# Fitting a minibinder to a YdhG-like domain

How can one small protein complement acidic, aromatic and basic surfaces all at once? This site on a YdhG-like domain-containing protein from Aliikangiella coralliicola posed that problem, with carboxylates and phenylalanines sharing a helix, and tyrosines, lysines and an arginine in neighboring loops.

Target sequence: MSGSTKIDEFLEDIQFQSSEKFEILKSVRKIFNDVNPQLDEEIKYGGLVFNLSNTLTGGVFVYAQHISIEFSFGAELADPDKILEGKGKKRRHIKIRQIQDIQEKKVKGFVASAMNEHKE

The starting binder had 72 residues, forming two helices and a trailing loop.

Starting sequence: MELTEREEIEEALEILREQRRKARKAIQRIGEKSPLGKILKAIFKFLMSEYNDLKEEYYPPDSEPEWDEVEQ

All structures and outcomes here came from computation, and none was tested in the lab. Each variant was built on and compared with the baseline, the best design up to that point. Residues belong to the binder unless marked as the target's.

## Y59I

With Y59I adopted, the target was predicted to be held far more weakly. In the trailing loop, Tyr59 had rested against target Tyr45 and made a backbone hydrogen bond to target Tyr63. The variant could not be placed reliably, but branched isoleucine may have been a poor substitute for a flat ring.

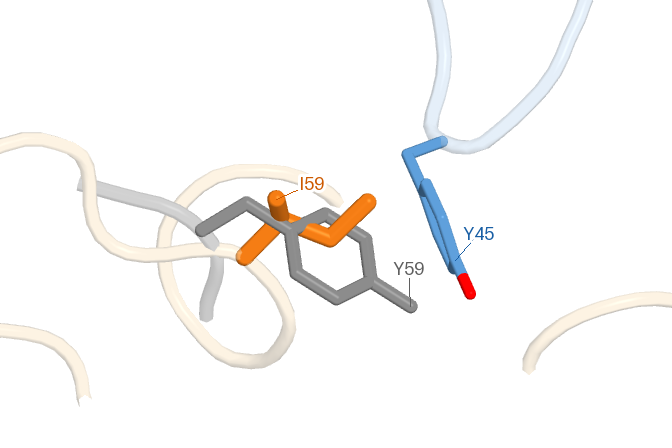
Y59I beside target Tyr45, with the old side chain gray, the new one orange and the target blue. In every panel, a dashed line is a polar contact in that particular model; the text follows the consensus of the predictions, so the two can differ.

## E10K, E14M, K41N and D62G

Following these swaps, predicted binding was sharply reduced. Glu10 had hydrogen-bonded to the backbone of target Tyr45, Glu14 had paired with target Lys6, and Asp62 had bonded to target His93, while Lys41 had no steady partner. Removing those acids plausibly hurt, though no swap could be singled out.

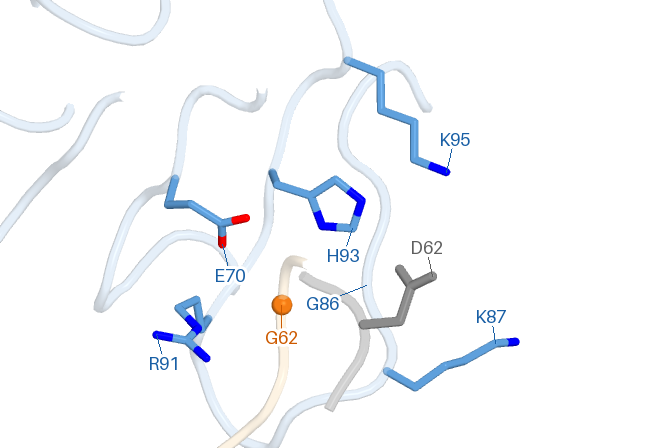
D62G with target Lys87, Arg91 and His93.

## L13A

The L13A mutant showed diminished binding in the prediction. Leu13, on the first helix, had leaned against target Tyr45, and alanine's methyl group may have left that space underfilled.

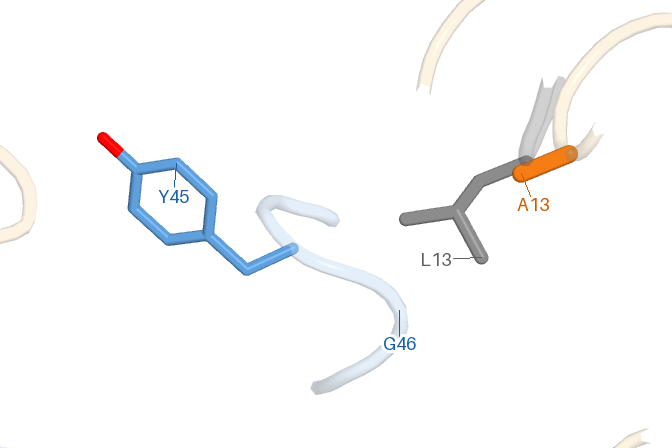
L13A with target Tyr45 and Gly46.

## F44S

The sequence containing F44S was predicted to bind more loosely. From the second helix, Phe44 had covered target Asp13 and Phe16, a surface that small, polar serine probably could not span.

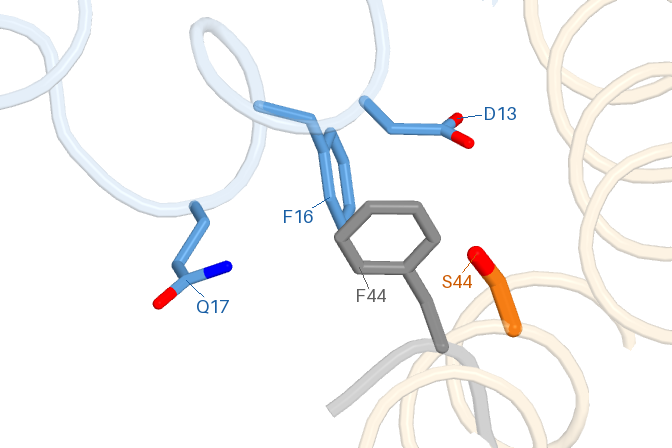
F44S with target Asp13, Phe16 and Gln17.

## L13N

Once L13N was in the sequence, expected affinity was about unchanged, and the baseline stayed. Asparagine gave up the contact with target Tyr45, while Asn52 settled against target Tyr63 and Ala64. Leucine therefore seemed replaceable, perhaps because asparagine retained more bulk than alanine or because the new contacts compensated.

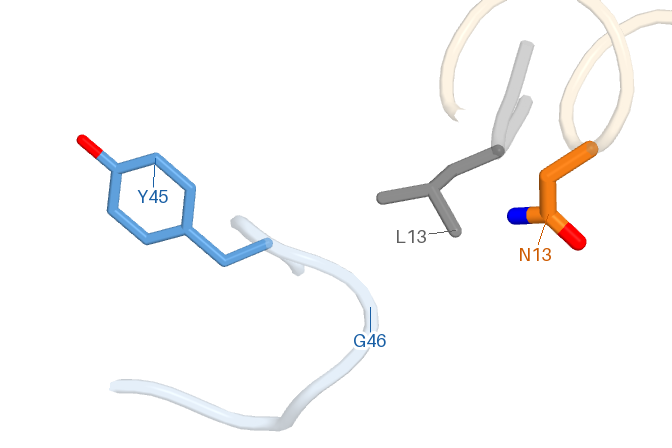
L13N with target Tyr45 and Gly46.

## E10H, E32R, F44M and M48R

With these swaps adopted, the modelled hold on the target was far weaker. Glu10 had engaged target Tyr45, Phe44 and Met48 had lain along the target's helix, and Glu32 had only grazed target Phe16. No dependable complex emerged to show which change mattered.

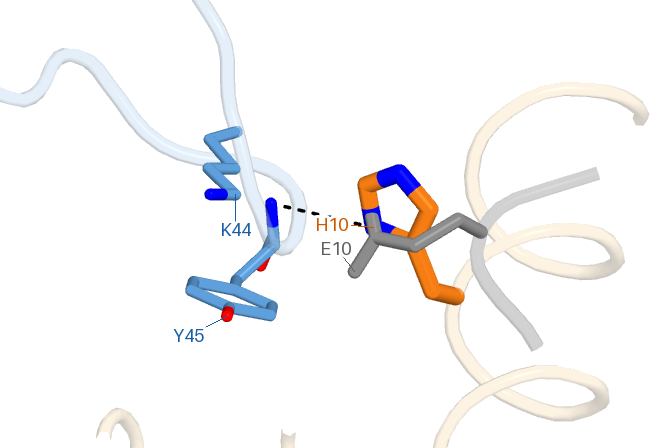
E10H with target Lys44 and Tyr45.

## P61D

Following P61D, predicted binding was essentially unaltered, and the swap was not kept. Aspartate preserved the loop proline's contacts with target Tyr63 and His93 and added a hydrogen bond to target His66. It also approached target Glu70, so repulsion between the acids may have cancelled the gain.

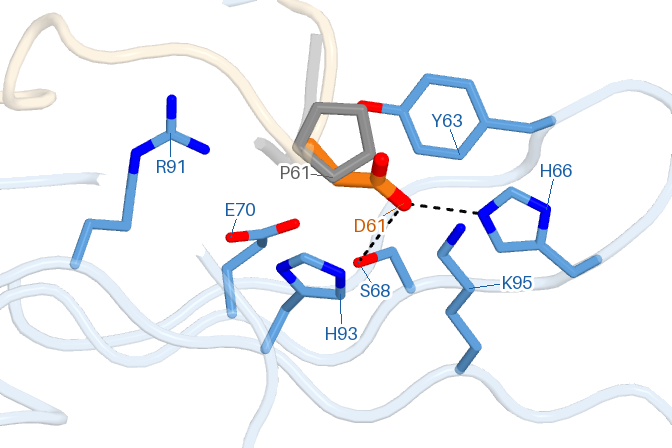
P61D with target Tyr63, His66, Glu70 and His93.

## R24N

In the R24N mutant, computed binding was greatly diminished. Arg24 had reached from the first helix to form salt bridges with target Glu12 and Asp13 while lying against target Phe16. Short, neutral asparagine probably lacked both the reach and the charge for that job.

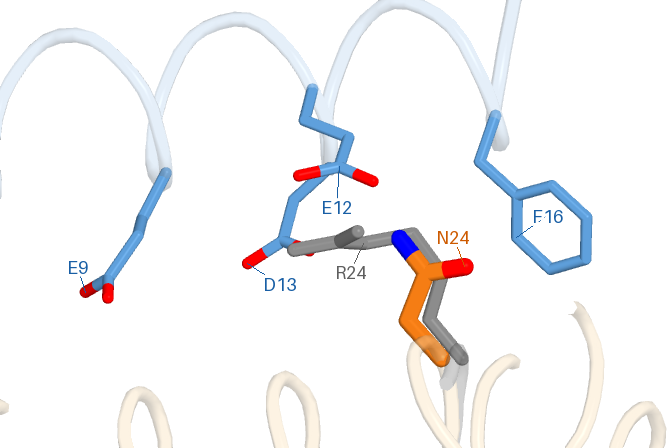
R24N with target Glu12, Asp13 and Phe16.

## E10M, R24Y, F44Q and P61N

The sequence containing these swaps was predicted to bind much more loosely. It replaced residues facing target Tyr45, Phe16 and His93, and removed Arg24's charge from beside the target's acids. That echoed R24N, although the other swaps could have contributed.

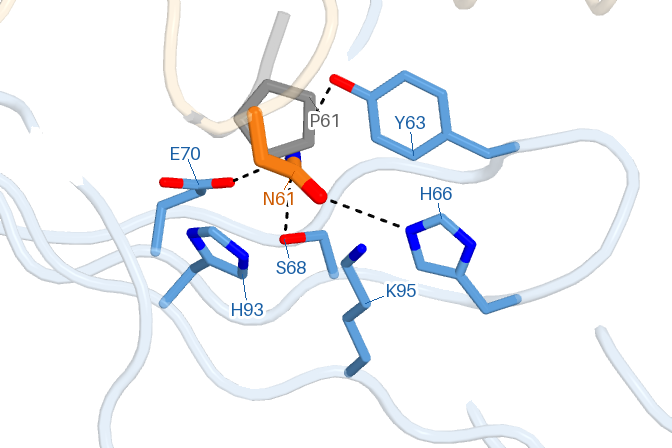
P61N with target Tyr63, His66 and His93.

## E10R, R24E, Y59F and S63D

Once these swaps were in, expected affinity was far lower. R24E put an acid where arginine had paired with target Glu12 and Asp13, a likely source of repulsion. Glu10 and Tyr59 had touched target Tyr45, and Ser63's backbone had bonded to target Arg91, but the separate effects remained unresolved.

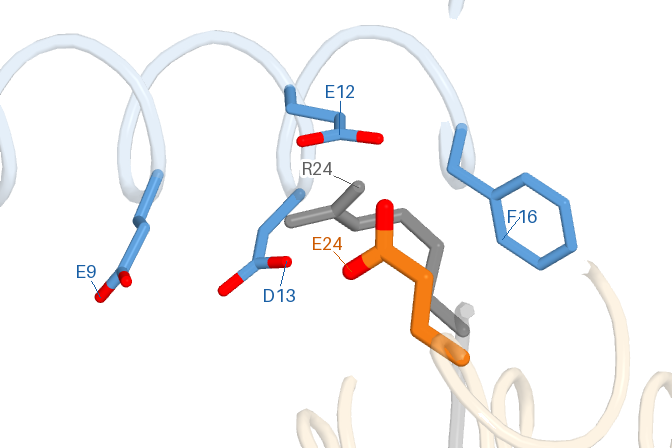
R24E with target Glu9, Glu12 and Asp13.

## E32M, M48L, D62Y and E71R

With this set adopted, the target was expected to be held more weakly. Glu32 and Glu71 had made little or no contact. The cost may instead have come from disturbing Met48 against target Gln17, or Asp62's hydrogen bond to target His93.

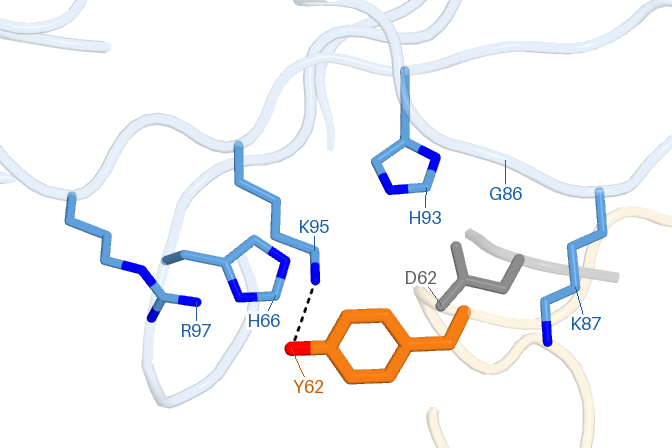
D62Y with target Lys87, His93 and Lys95.

## E14D, Q28L, F44L and E71N

Following these swaps, modelled binding was reduced. Gln28 and Glu71 had been peripheral, but E14D shortened the acid paired with target Lys6, and F44L removed the ring against target Phe16. Keeping charge or greasiness may not have been enough without the same shape.

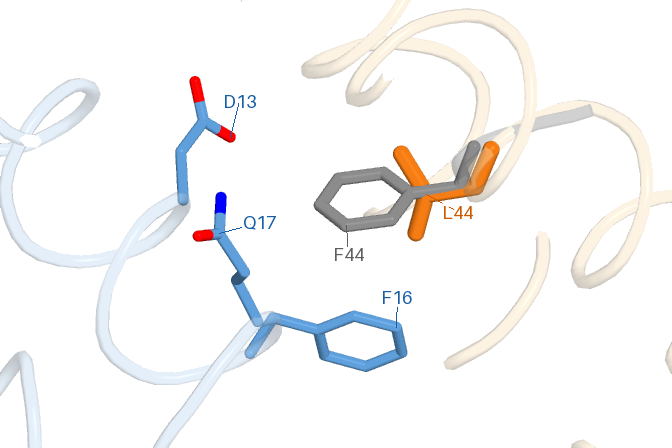
F44L with target Asp13, Phe16 and Gln17.

## Y51F

The Y51F mutant had diminished predicted binding. Tyr51, on the second helix, had touched target Phe10 and hydrogen-bonded to the backbone of target Gly46. Phenylalanine lacked the hydroxyl, suggesting that this group helped the starting design, though no trustworthy structure showed how.

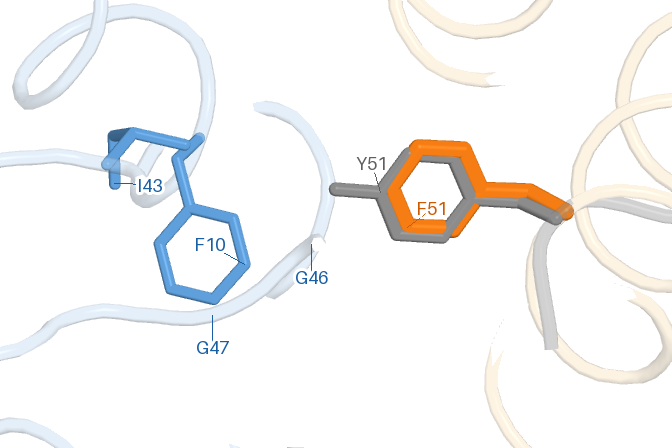
Y51F with target Phe10 and Gly46.

## R21S

The sequence containing R21S was predicted to bind far more tightly and became the baseline. Arg21, on the first helix, had formed a salt bridge with target Glu9. Serine still touched that residue, while Lys25 took over the bridge and Arg17 lost a close like-charge encounter with target Lys6.

Trimming one arginine may have let a crowded row of positive side chains pair up more comfortably. Tyr51 also lost its hydrogen bond to target Gly46, so that bond appeared dispensable here.

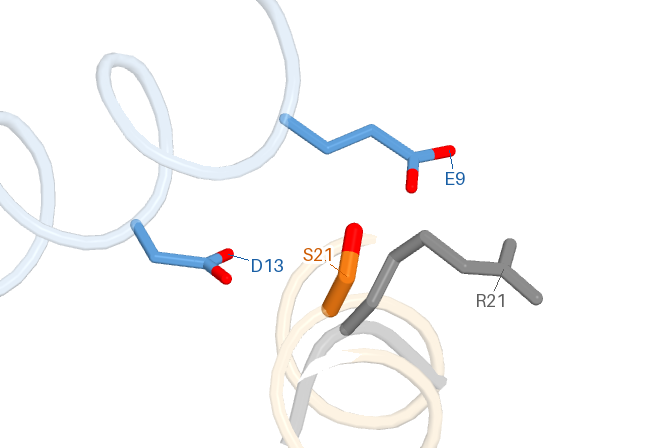
R21S with target Glu9 and Asp13.

## L13F, K41M, F44M and M48E

Once these swaps joined R21S, computed affinity was lower. Phe13 added contact with target Gly46, and Met41 touched target Phe16, as lysine had in the new baseline. However, positions 44 and 48 both lost contact with target Asp13. Thinner packing and an extra acid near the target's acidic helix were plausible causes.

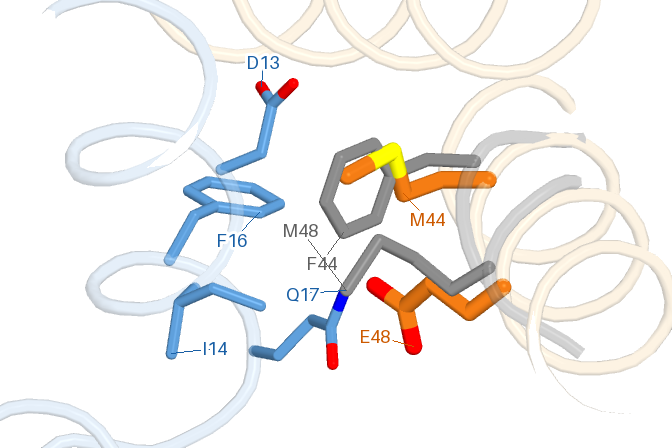
F44M and M48E with target Asp13, Phe16 and Gln17.

## R20N, Q28M, K55Y and Y59W

With these swaps adopted, the predicted grip was far weaker. Asn20 lost arginine's salt bridge to target Asp13, and Tyr55 traded lysine's hydrogen bonds to the target backbone at Gly46 and Val62 for one at target Tyr45. Met28 reached target Phe16 and Trp59 stayed on target Tyr45, apparently without making up the difference.

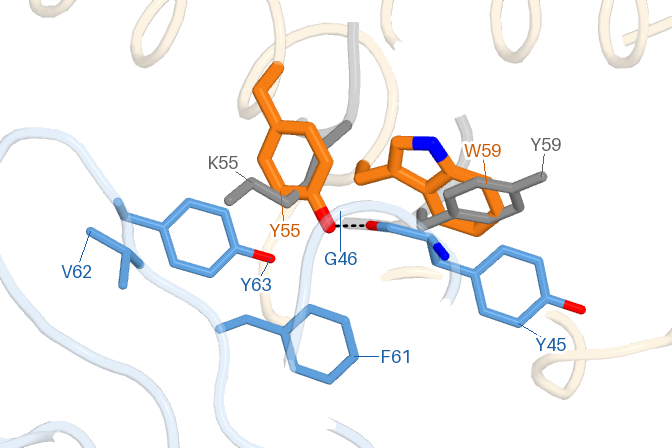
K55Y and Y59W with target Tyr45, Gly46 and Tyr63.

## L13E, E14Q, R20E and D62G

Following these swaps, computed binding was greatly reduced. Glu13 still touched target Tyr45, and Gly62 made a backbone hydrogen bond with target Gly88. But Gln14 lost the salt bridge to target Lys6, and Glu20 set a negative charge beside target Asp13, suggesting that poorer charge matching dominated.

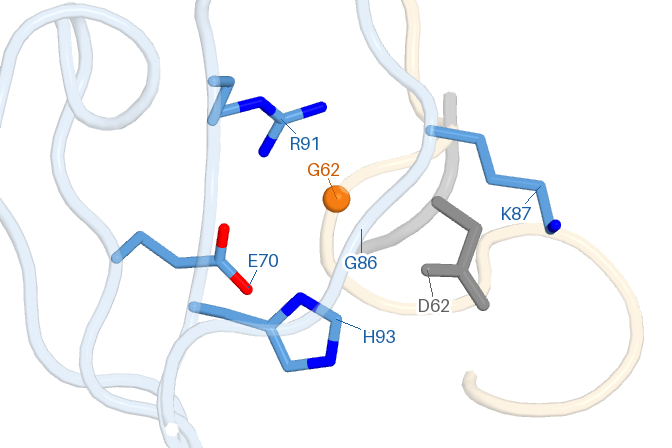
D62G with target Gly86, Lys87 and His93.

## N52Q

In the N52Q mutant, predicted binding was roughly preserved, and the baseline stayed. Asn52, on the second helix, had only brushed the target. The longer glutamine reached the backbone of target Val62 and lay against target Tyr63, yet these contacts brought no clear benefit.

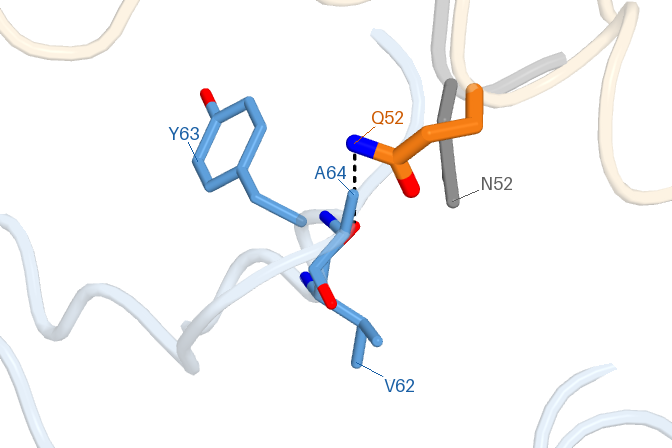
N52Q with target Val62, Tyr63 and Ala64.

## K41M, N52Q, Y59F and W67Y

The sequence containing these swaps was predicted to bind more tightly, and all were kept. In the trailing loop, Tyr67 gave up tryptophan's contacts with target Gly58 and Phe61 but formed hydrogen bonds to target Glu70 and Arg91. Met41 stayed on target Phe16, Gln52 met target Tyr63, and Phe59 kept a ring against target Tyr45.

Tyrosine's hydroxyl may have suited its charged neighbors, and methionine its aromatic one. Still, the gain belonged to the group, since only N52Q had been tried alone.

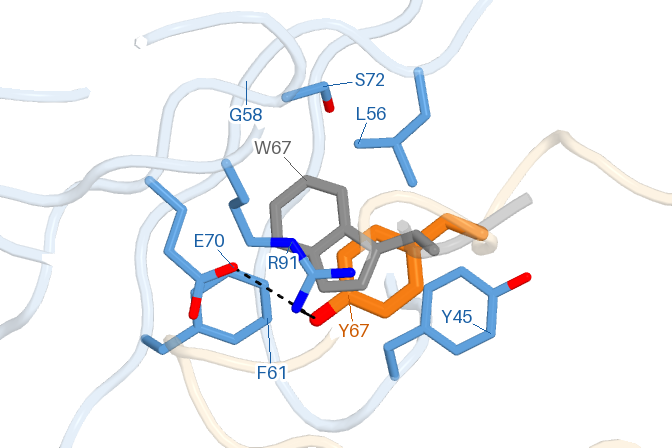
W67Y with target Tyr45, Leu56, Glu70 and Arg91.

## What this target wants from a binder

The best design carried R21S, K41M, N52Q, Y59F and W67Y. Its interface was modelled with confidence, and its predicted binding was far better than the start's.

Final sequence: MELTEREEIEEALEILREQRSKARKAIQRIGEKSPLGKILMAIFKFLMSEYQDLKEEYFPPDSEPEYDEVEQ

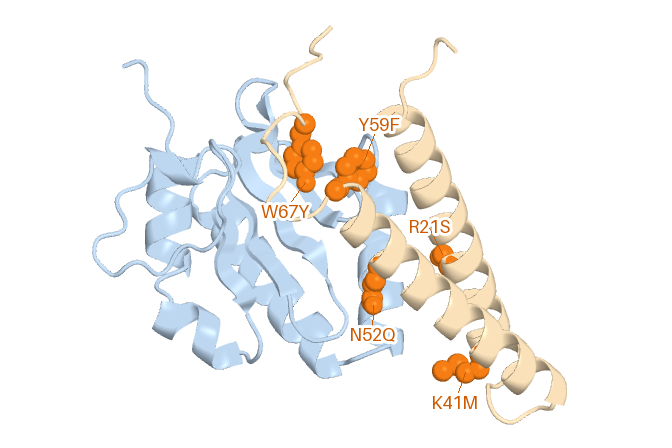
The final complex, with the target pale blue, the binder pale orange and the changed side chains as orange spheres.

Along the first helix, the predictions favored well-placed charges: Arg17, Arg20, Arg24 and Lys25 facing target Glu9, Glu12 and Asp13, with Glu14 opposite target Lys6 and a small serine at position 21. Beside them, hydrophobic Ile27, Met41 and Phe44 covered target Phe16, while Met48 met target Gln17.

Around target Tyr45 and Gly46, the favored design placed Glu10 and Lys55 for hydrogen bonds to the backbone, something larger than alanine at position 13, tyrosine at 51 and an aromatic ring at 59. Tyr67 combined packing with hydrogen bonds to target Glu70 and Arg91.

The predictions argued against shrinking Arg24 or Phe44, removing the ring at 59 and, on the evidence of combined swaps, putting acids at 20, 24 or 48. They favored side chains whose charge and reach matched a particular partner on the target.